User: The target is sulfurtransferase complex subunit TusB, from bacteria.

Target sequence: MTLIVVKKSPENGISNRLLKVALPSDTILLVQDGVLFAMDKDLESKVTQGVKLVALKEDFLARGFSEADSSIPLVDYNGWVELLEQNDKVIS

Starting nanobody, numbered sequentially along the chain: QVQLVESGGGLVQPGGRLRLSCAASGFTDGIYLMQWYRQSPGTERELVAAIMSFGGYTDYGDSVKGRFTISRDNAKTTVYLEMNSLKPEDTATYYCSARRGGVDYWGRGTQVTVSS

This is the structural model for those sequences.
Amino acid sequence: MTLIVVKKSPENGISNRLLKVALPSDTILLVQDGVLFAMDKDLESKVTQGVKLVALKEDFLARGFSEADSSIPLVDYNGWVELLEQNDKVIS
Amino acid sequence: QVQLVESGGGLVQPGGRLRLSCAASGFTDGIYLMQWYRQSPGTERELVAAIMSFGGYTDYGDSVKGRFTISRDNAKTTVYLEMNSLKPEDTATYYCSARRGGVDYWGRGTQVTVSS
């Protein structure tokens, strides 16, 4: 299982490429400007079925959004630590 | 035994500087997240700064952004908080925290007092 950390906004080609490389049972964590992907209501349709999508709550709220604005679950710093402990590989 | 030990607190004048240290011991593997919290009497603890061992990620509370800097040594066993342009409002007990294996660890805290 791989944790894929996406830092750049949806307008960045690297970020969109990282979404596409995720395999079933991988987790995508959106941090920094990557949390802007969480505003896309169709985001889940843009990744392979079985890929988990989460965004960092601290970064999402810091950009002026409310939790209800997110199309995907939010995790806090503790959730990020759990993802790091549970995955064998981390790509950024 | 797991321990977090804060040091570097003290009395300082407004506009002054302090450097806090948090030494972690008893962890068998690396620590991904280390944080500084602070608490004044009668208030809830508030996040001051966070550092992840991954990706150079740091974060700060709004009231300290631009004045405080969190960092860690290359061995990832000690975390620092550089506090510049200190204000009376920064007066608090400062706590180091780490999360490992679903458990939160806390230091005993170090007192920072900013007063003329």

Advisor: Every structure and outcome here reflects how a model predicts the interface, and none is a laboratory measurement.

User: What happens when the binder takes L to R at position 33, G to D at 55, D to E at 59 and G to E at 101?

Advisor: That is a large predicted loss, so the start remains the baseline. The variant has no reliable pose. Binder L33, in CDR1, originally rests against target Y77 and V81, a greasy patch that may suit charged arginine poorly, but any of the four swaps could be responsible.

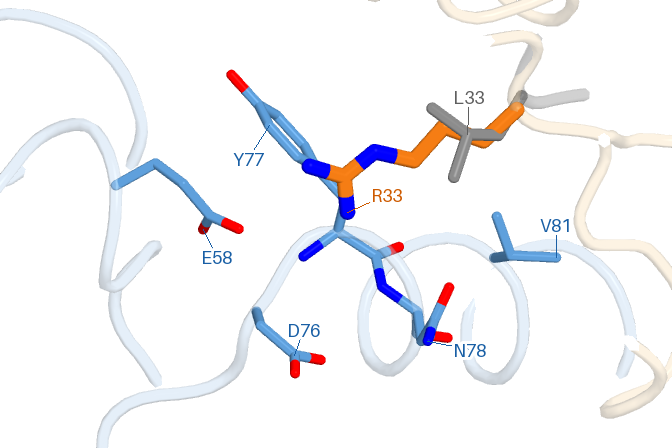
L to R at binder position 33, overlaid on the earlier pose near target Y77, N78 and V81, with the old side chain gray, the new one orange and target residues blue. Each close-up shows one of several predicted models, with close polar atoms joined by dashes; the description keeps to bonds found in a majority of the models.

User: How about G to S at position 55 with D to P at 59, both in CDR2?

Advisor: The pair ranks far lower and is dropped. Binder G55 only grazes target K7, while binder D59 hydrogen-bonds to target Y77. Proline cannot supply that side-chain bond and restricts the backbone, which may be why the model cannot settle on a placement.

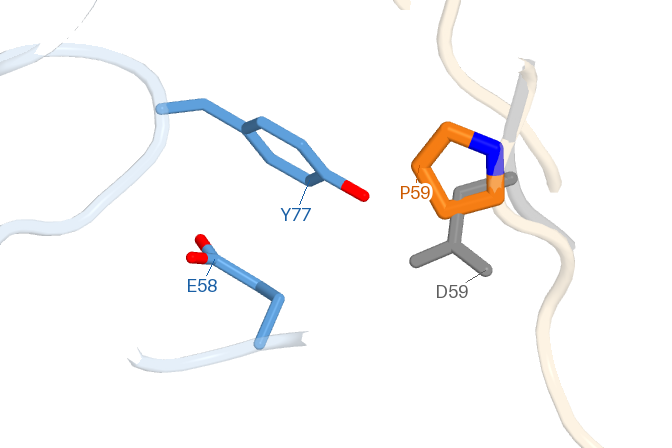
D to P at binder position 59, overlaid on the earlier pose beside target E58 and Y77.

User: And G to S at position 56 alone?

Advisor: It is predicted to weaken binding greatly, so the baseline stands. Binder G56 has no consistent contact with the target, yet the variant's pose becomes uncertain. The contacts do not explain this.

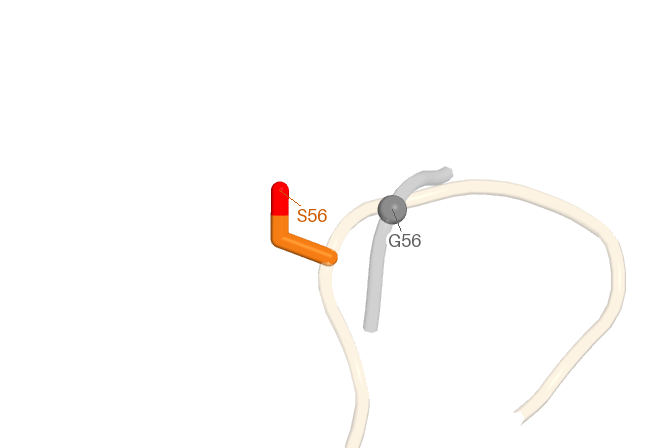
G to S at binder position 56, with no target residue close enough to draw.

User: What about Y to I at position 32 and D to Y at 59?

Advisor: This variant ranks far below the baseline and is set aside. Binder Y32 lies against target L84 and E85, and binder D59 bonds to target Y77. Losing either the broad ring or the small acid could account for the lack of a dependable pose.

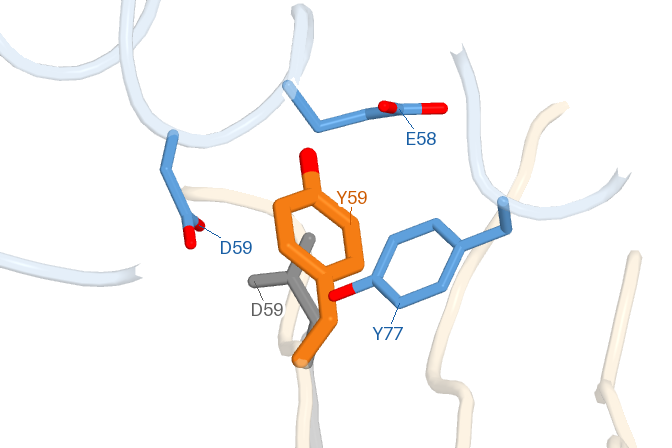
D to Y at binder position 59, with target E58, D59 and Y77.

User: In CDR3, what do G to R at position 101 and D to G at 104 do?

Advisor: The ranking is essentially unchanged, and neither swap is kept. Binder position 101 bonds to target E85 through its backbone, which arginine does just as glycine does. Position 104 gives up only a faint touch on target N78. Elsewhere, binder G55 gains a backbone bond to target K7, while the two chains' D59 residues draw close, like charge facing like.

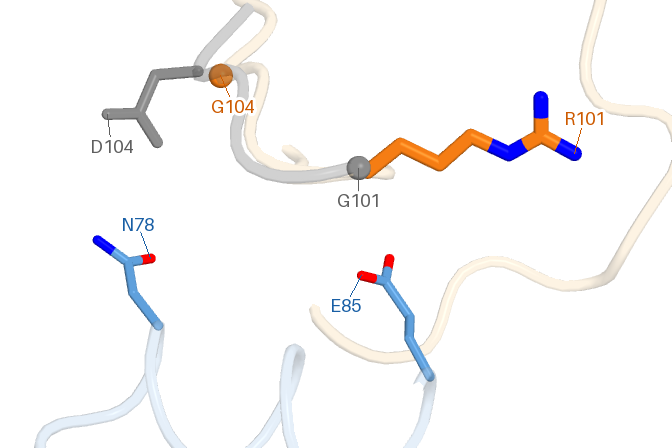
G to R at binder position 101 and D to G at 104, with target N78 and E85.

User: What about R to W at position 99 with D to R at 104?

Advisor: Predicted binding weakens sharply, and the baseline holds. Binder R99 lies against target N78 and forms a salt bridge with target E82. Tryptophan's bulk may fit badly there, or the charge reversal at 104 may be at fault. With no trustworthy pose, the two cannot be separated.

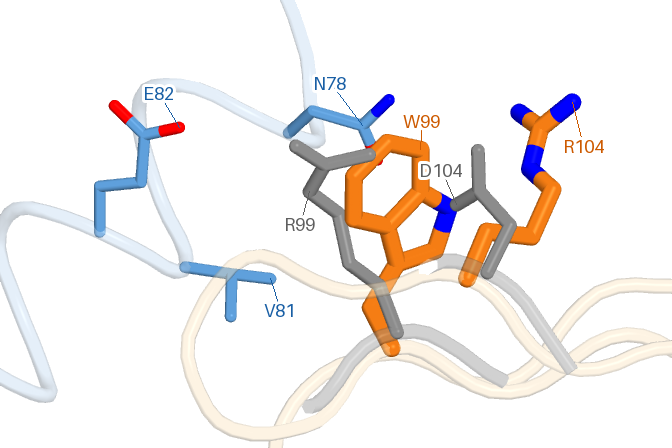
R to W at binder position 99 and D to R at 104, overlaid on the earlier pose near target N78, V81 and E82.

User: How does Y to V at position 57 fare?

Advisor: It gives a large predicted loss and is discarded. Binder Y57, in CDR2, nestles among target Q32, L56, D59, Y77 and W80, hydrogen-bonding to that D59 and Y77. Valine has neither the reach nor the hydroxyl, which probably explains why no convincing pose remains.

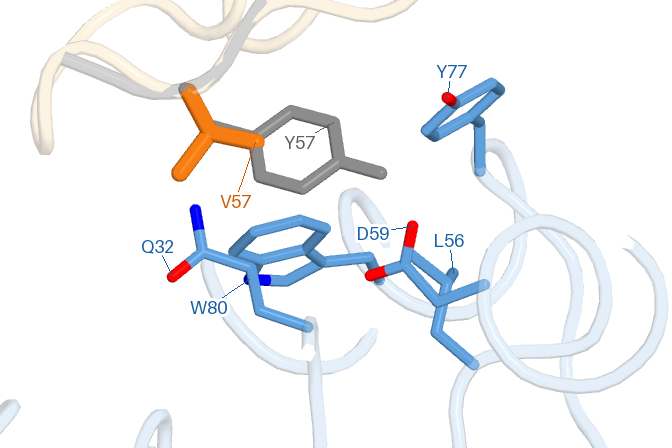
Y to V at binder position 57, overlaid on the earlier pose among target Q32, L56, D59, Y77 and W80.

User: And G to V at position 55 with R to Q at 100?

Advisor: This variant ranks far higher and becomes the baseline. Where glycine only skims the target, binder V55 presses against W80 and S92 and makes backbone bonds to K7 and S92. Binder G56 also bonds to target K7, and binder M52 reaches target V81 and L84, although binder F54 leaves target V5 and V90. Position 100 just brushes target E85 either way. Valine filling spare room is the likelier explanation, though it is not isolated.

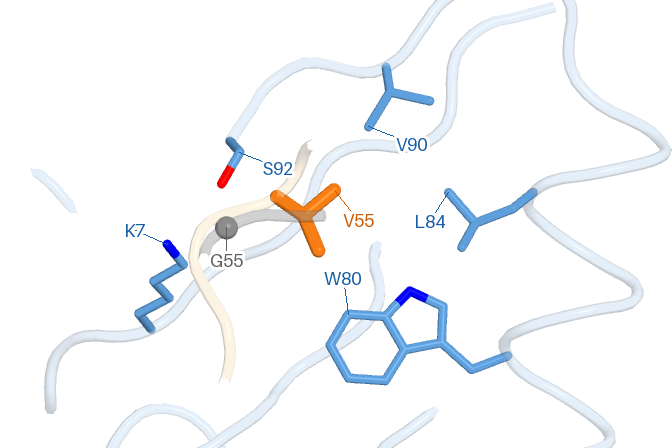
G to V at binder position 55, with target K7, W80, L84, V90 and S92.

User: From there, what about Y to M at position 57 and Q to E at 100?

Advisor: The result is a large predicted loss, and neither swap carries forward. The model cannot place this variant with confidence. Methionine lacks the ring and hydroxyl that binder Y57 fits into its pocket, which now includes target V31. Glutamate at 100 may also be repelled by target E85.

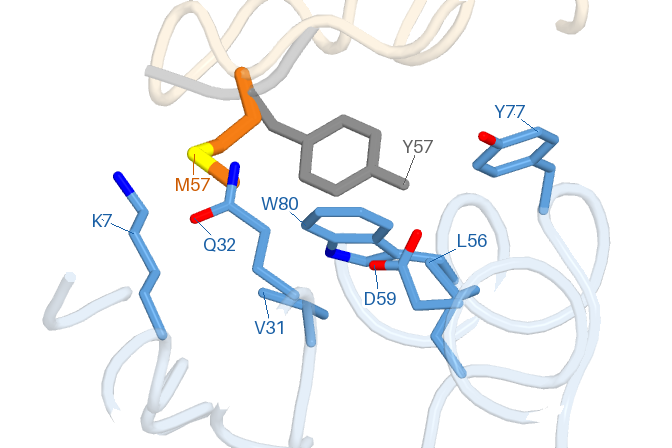
Y to M at binder position 57, overlaid on the earlier pose among target V31, Q32, L56, D59, Y77 and W80.

User: What does G to D at position 56 do?

Advisor: It ranks lower, so glycine stays. Binder D56 keeps the backbone bond to target K7 but forms no salt bridge with it. Binder V55 loses its own bond to K7 while reaching target V5, and binder M52 leaves target V81. The loop seems to shift unhelpfully.

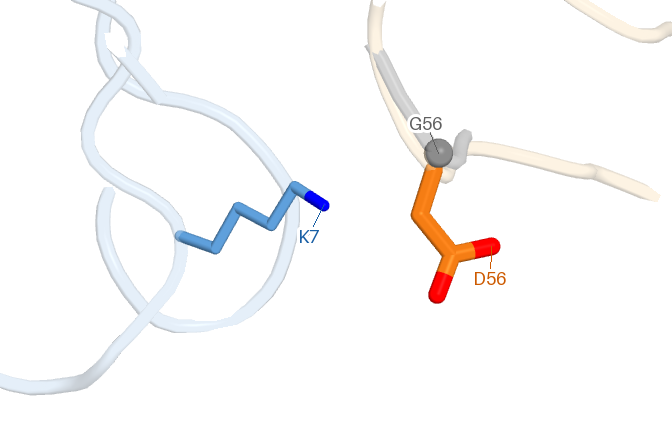
G to D at binder position 56, beside target K7.

User: How about R to Y at position 99?

Advisor: That is predicted to strengthen binding, and it joins the baseline. In the preceding design, binder R99 touches and hydrogen-bonds to target N78. Tyrosine spans N78, V81 and E82 and hydrogen-bonds to E82, while binder Y32 also reaches V81. A ring with a polar tip seems well matched to this partly greasy, partly acidic stretch of helix.

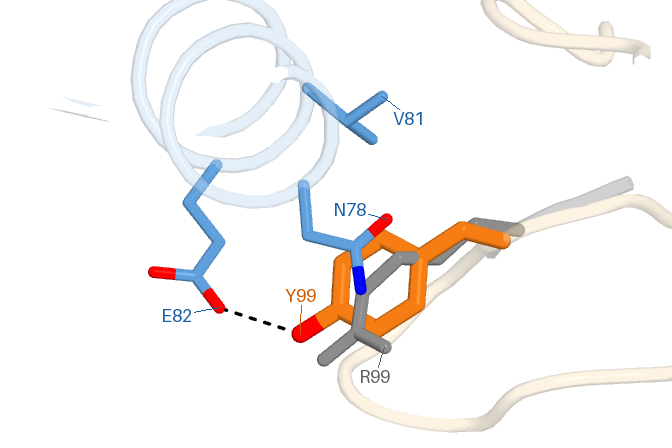
R to Y at binder position 99, with target N78, V81 and E82.

User: And L to V at position 33?

Advisor: The ranking falls a long way, so leucine is retained. Binder V33 still touches target Y77 and V81, but binder Y32 loses V81, L84 and E85, and binder I31 takes its place. The shorter, branched side chain apparently rearranges CDR1, so preserving a residue's own contacts is not enough.

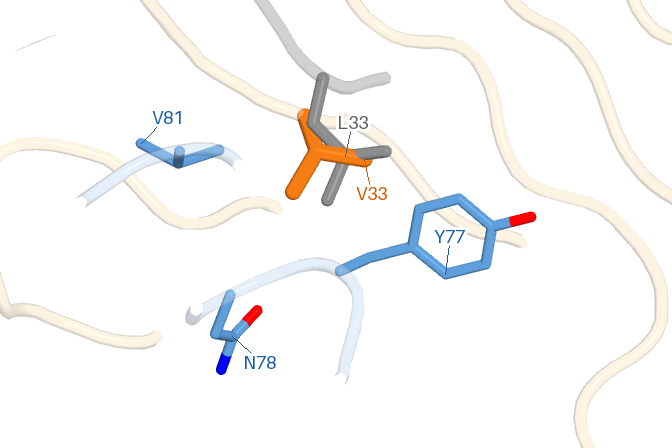
L to V at binder position 33, with target Y77, N78 and V81.

User: What comes of M to F at position 34, F to A at 54, G to S at 56 and G to R at 101?

Advisor: Together they give a predicted gain and form the new baseline. Binder A54 touches target L84, whereas F54 has no stable contact in the preceding design. Position 34 stays off the interface, and S56 and R101 keep the backbone bonds to target K7 and E85. Binder V55 trades its bond to K7 for side-chain contact with it and with target V5, while binder Y32 and M52 leave target E85 and V81, respectively.

No single swap can take the credit. Serine at 56, so costly in the starting design, is acceptable here, suggesting that its effect depends on its neighbors.

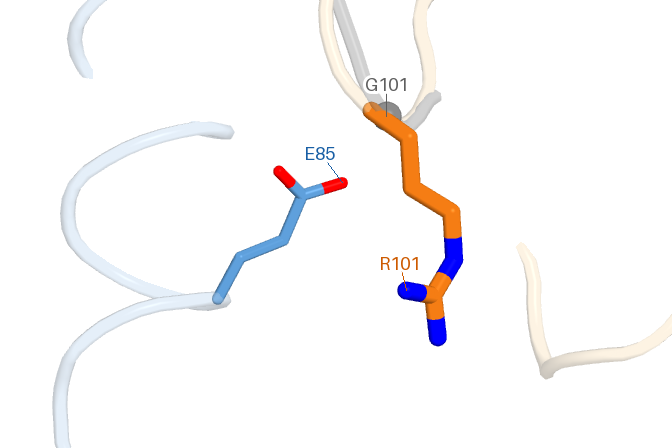
G to R at binder position 101, beside target E85.

User: What about D to Y at position 59, this time alone?

Advisor: It ranks far lower and is not adopted. Binder D59 hydrogen-bonds to target Y77 despite sitting near the target's own acidic D59. Tyrosine removes that like-charge pairing but loses the bond and hardly reaches either residue. Binder V55 also slips off target V5 and K7. The bond and compact fit seem to outweigh the repulsion.

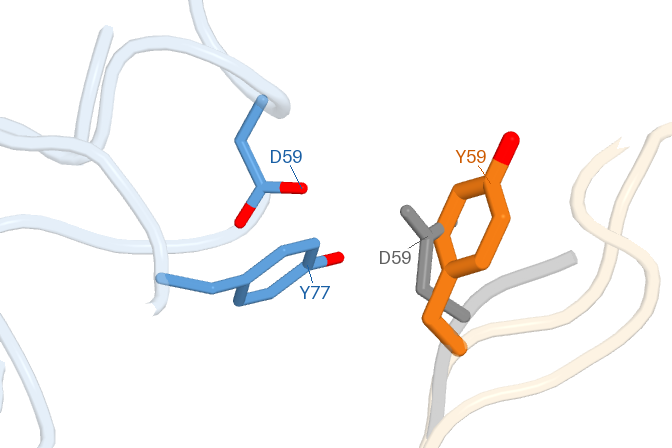
D to Y at binder position 59, with target D59 and Y77.

User: Suppose the binder takes A to F at position 54, V to G at 55, S to G at 56 and Q to R at 100?

Advisor: Restoring these starting residues is predicted to weaken binding, so the baseline stays. Binder F54 returns to target V5, V90 and S92, but position 55 loses its hold on V5, K7, W80 and S92, and position 56 loses its bond to K7. Position 100 remains peripheral. Phenylalanine seems an incomplete substitute for those contacts.

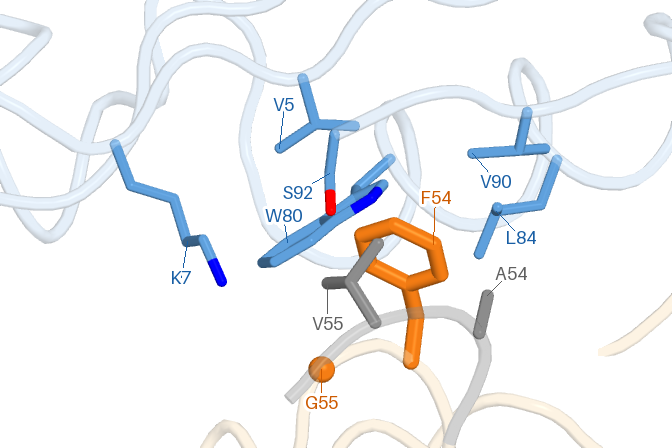
A to F at binder position 54 and V to G at 55, with target V5, K7, W80, L84, V90 and S92.

User: And S to L at position 53, Y to H at 99, R to G at 101 and V to T at 103?

Advisor: This is a predicted loss, leaving the baseline in place. Binder H99 keeps the hydrogen bond to target E82 but covers only N78 and V81. G101 retains the backbone bond to target E85, and positions 53 and 103 make no lasting contact. Binder V55 loses target V5 and K7. The smaller ring may contribute, but the swaps are not separated.

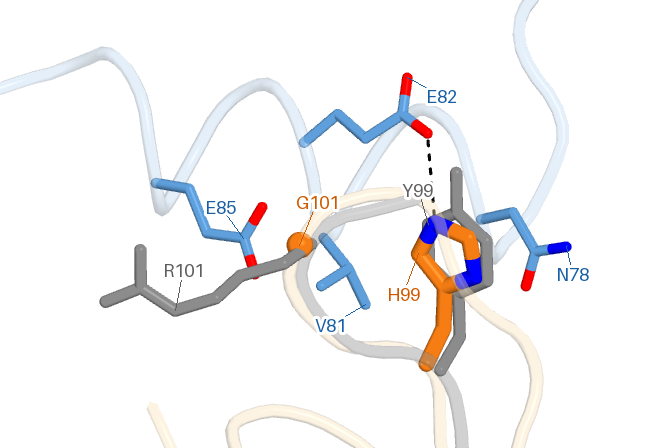
Y to H at binder position 99 and R to G at 101, with target N78, V81, E82 and E85.

User: Which design is best overall, and what does this target want?

Advisor: The best carries F34, A54, V55, S56, Y99, Q100 and R101. It ranks far above the start, with a confidently predicted interface.

Its sequence: QVQLVESGGGLVQPGGRLRLSCAASGFTDGIYLFQWYRQSPGTERELVAAIMSAVSYTDYGDSVKGRFTISRDNAKTTVYLEMNSLKPEDTATYYCSAYQRGVDYWGRGTQVTVSS

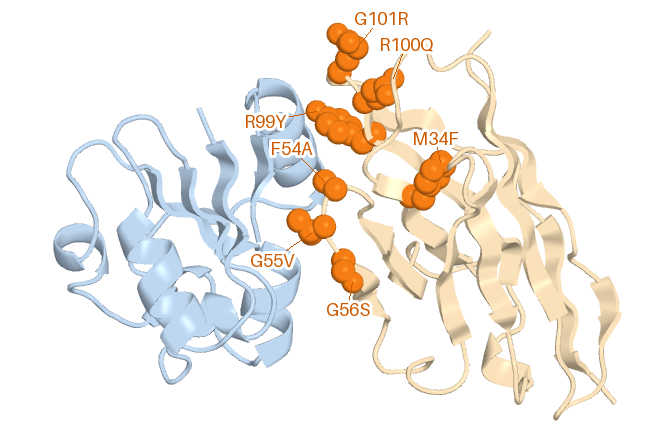
The whole final complex, target pale blue and binder pale orange, with side chains that differ from the start as orange spheres.

The predictions favor covering the target's helix from Y77 to E85 with hydrophobic and aromatic side chains: the binder's Y32, L33, M52 and Y99, whose polar tip meets target E82. They favor tyrosine at binder position 57, filling and hydrogen-bonding within the pocket by target D59, Y77 and W80, and aspartate at 59 to bond with target Y77. A compact hydrophobic valine at 55, beside a small residue at 54, suits the patch around target V5, K7, W80 and S92. Binder positions 56 and 101 bond through their backbones, though the side chain at 56 still matters.

The predictions argue against shortening binder L33, stripping the ring and hydroxyl from Y57, placing a bulky ring at 59 or putting aspartate at 56.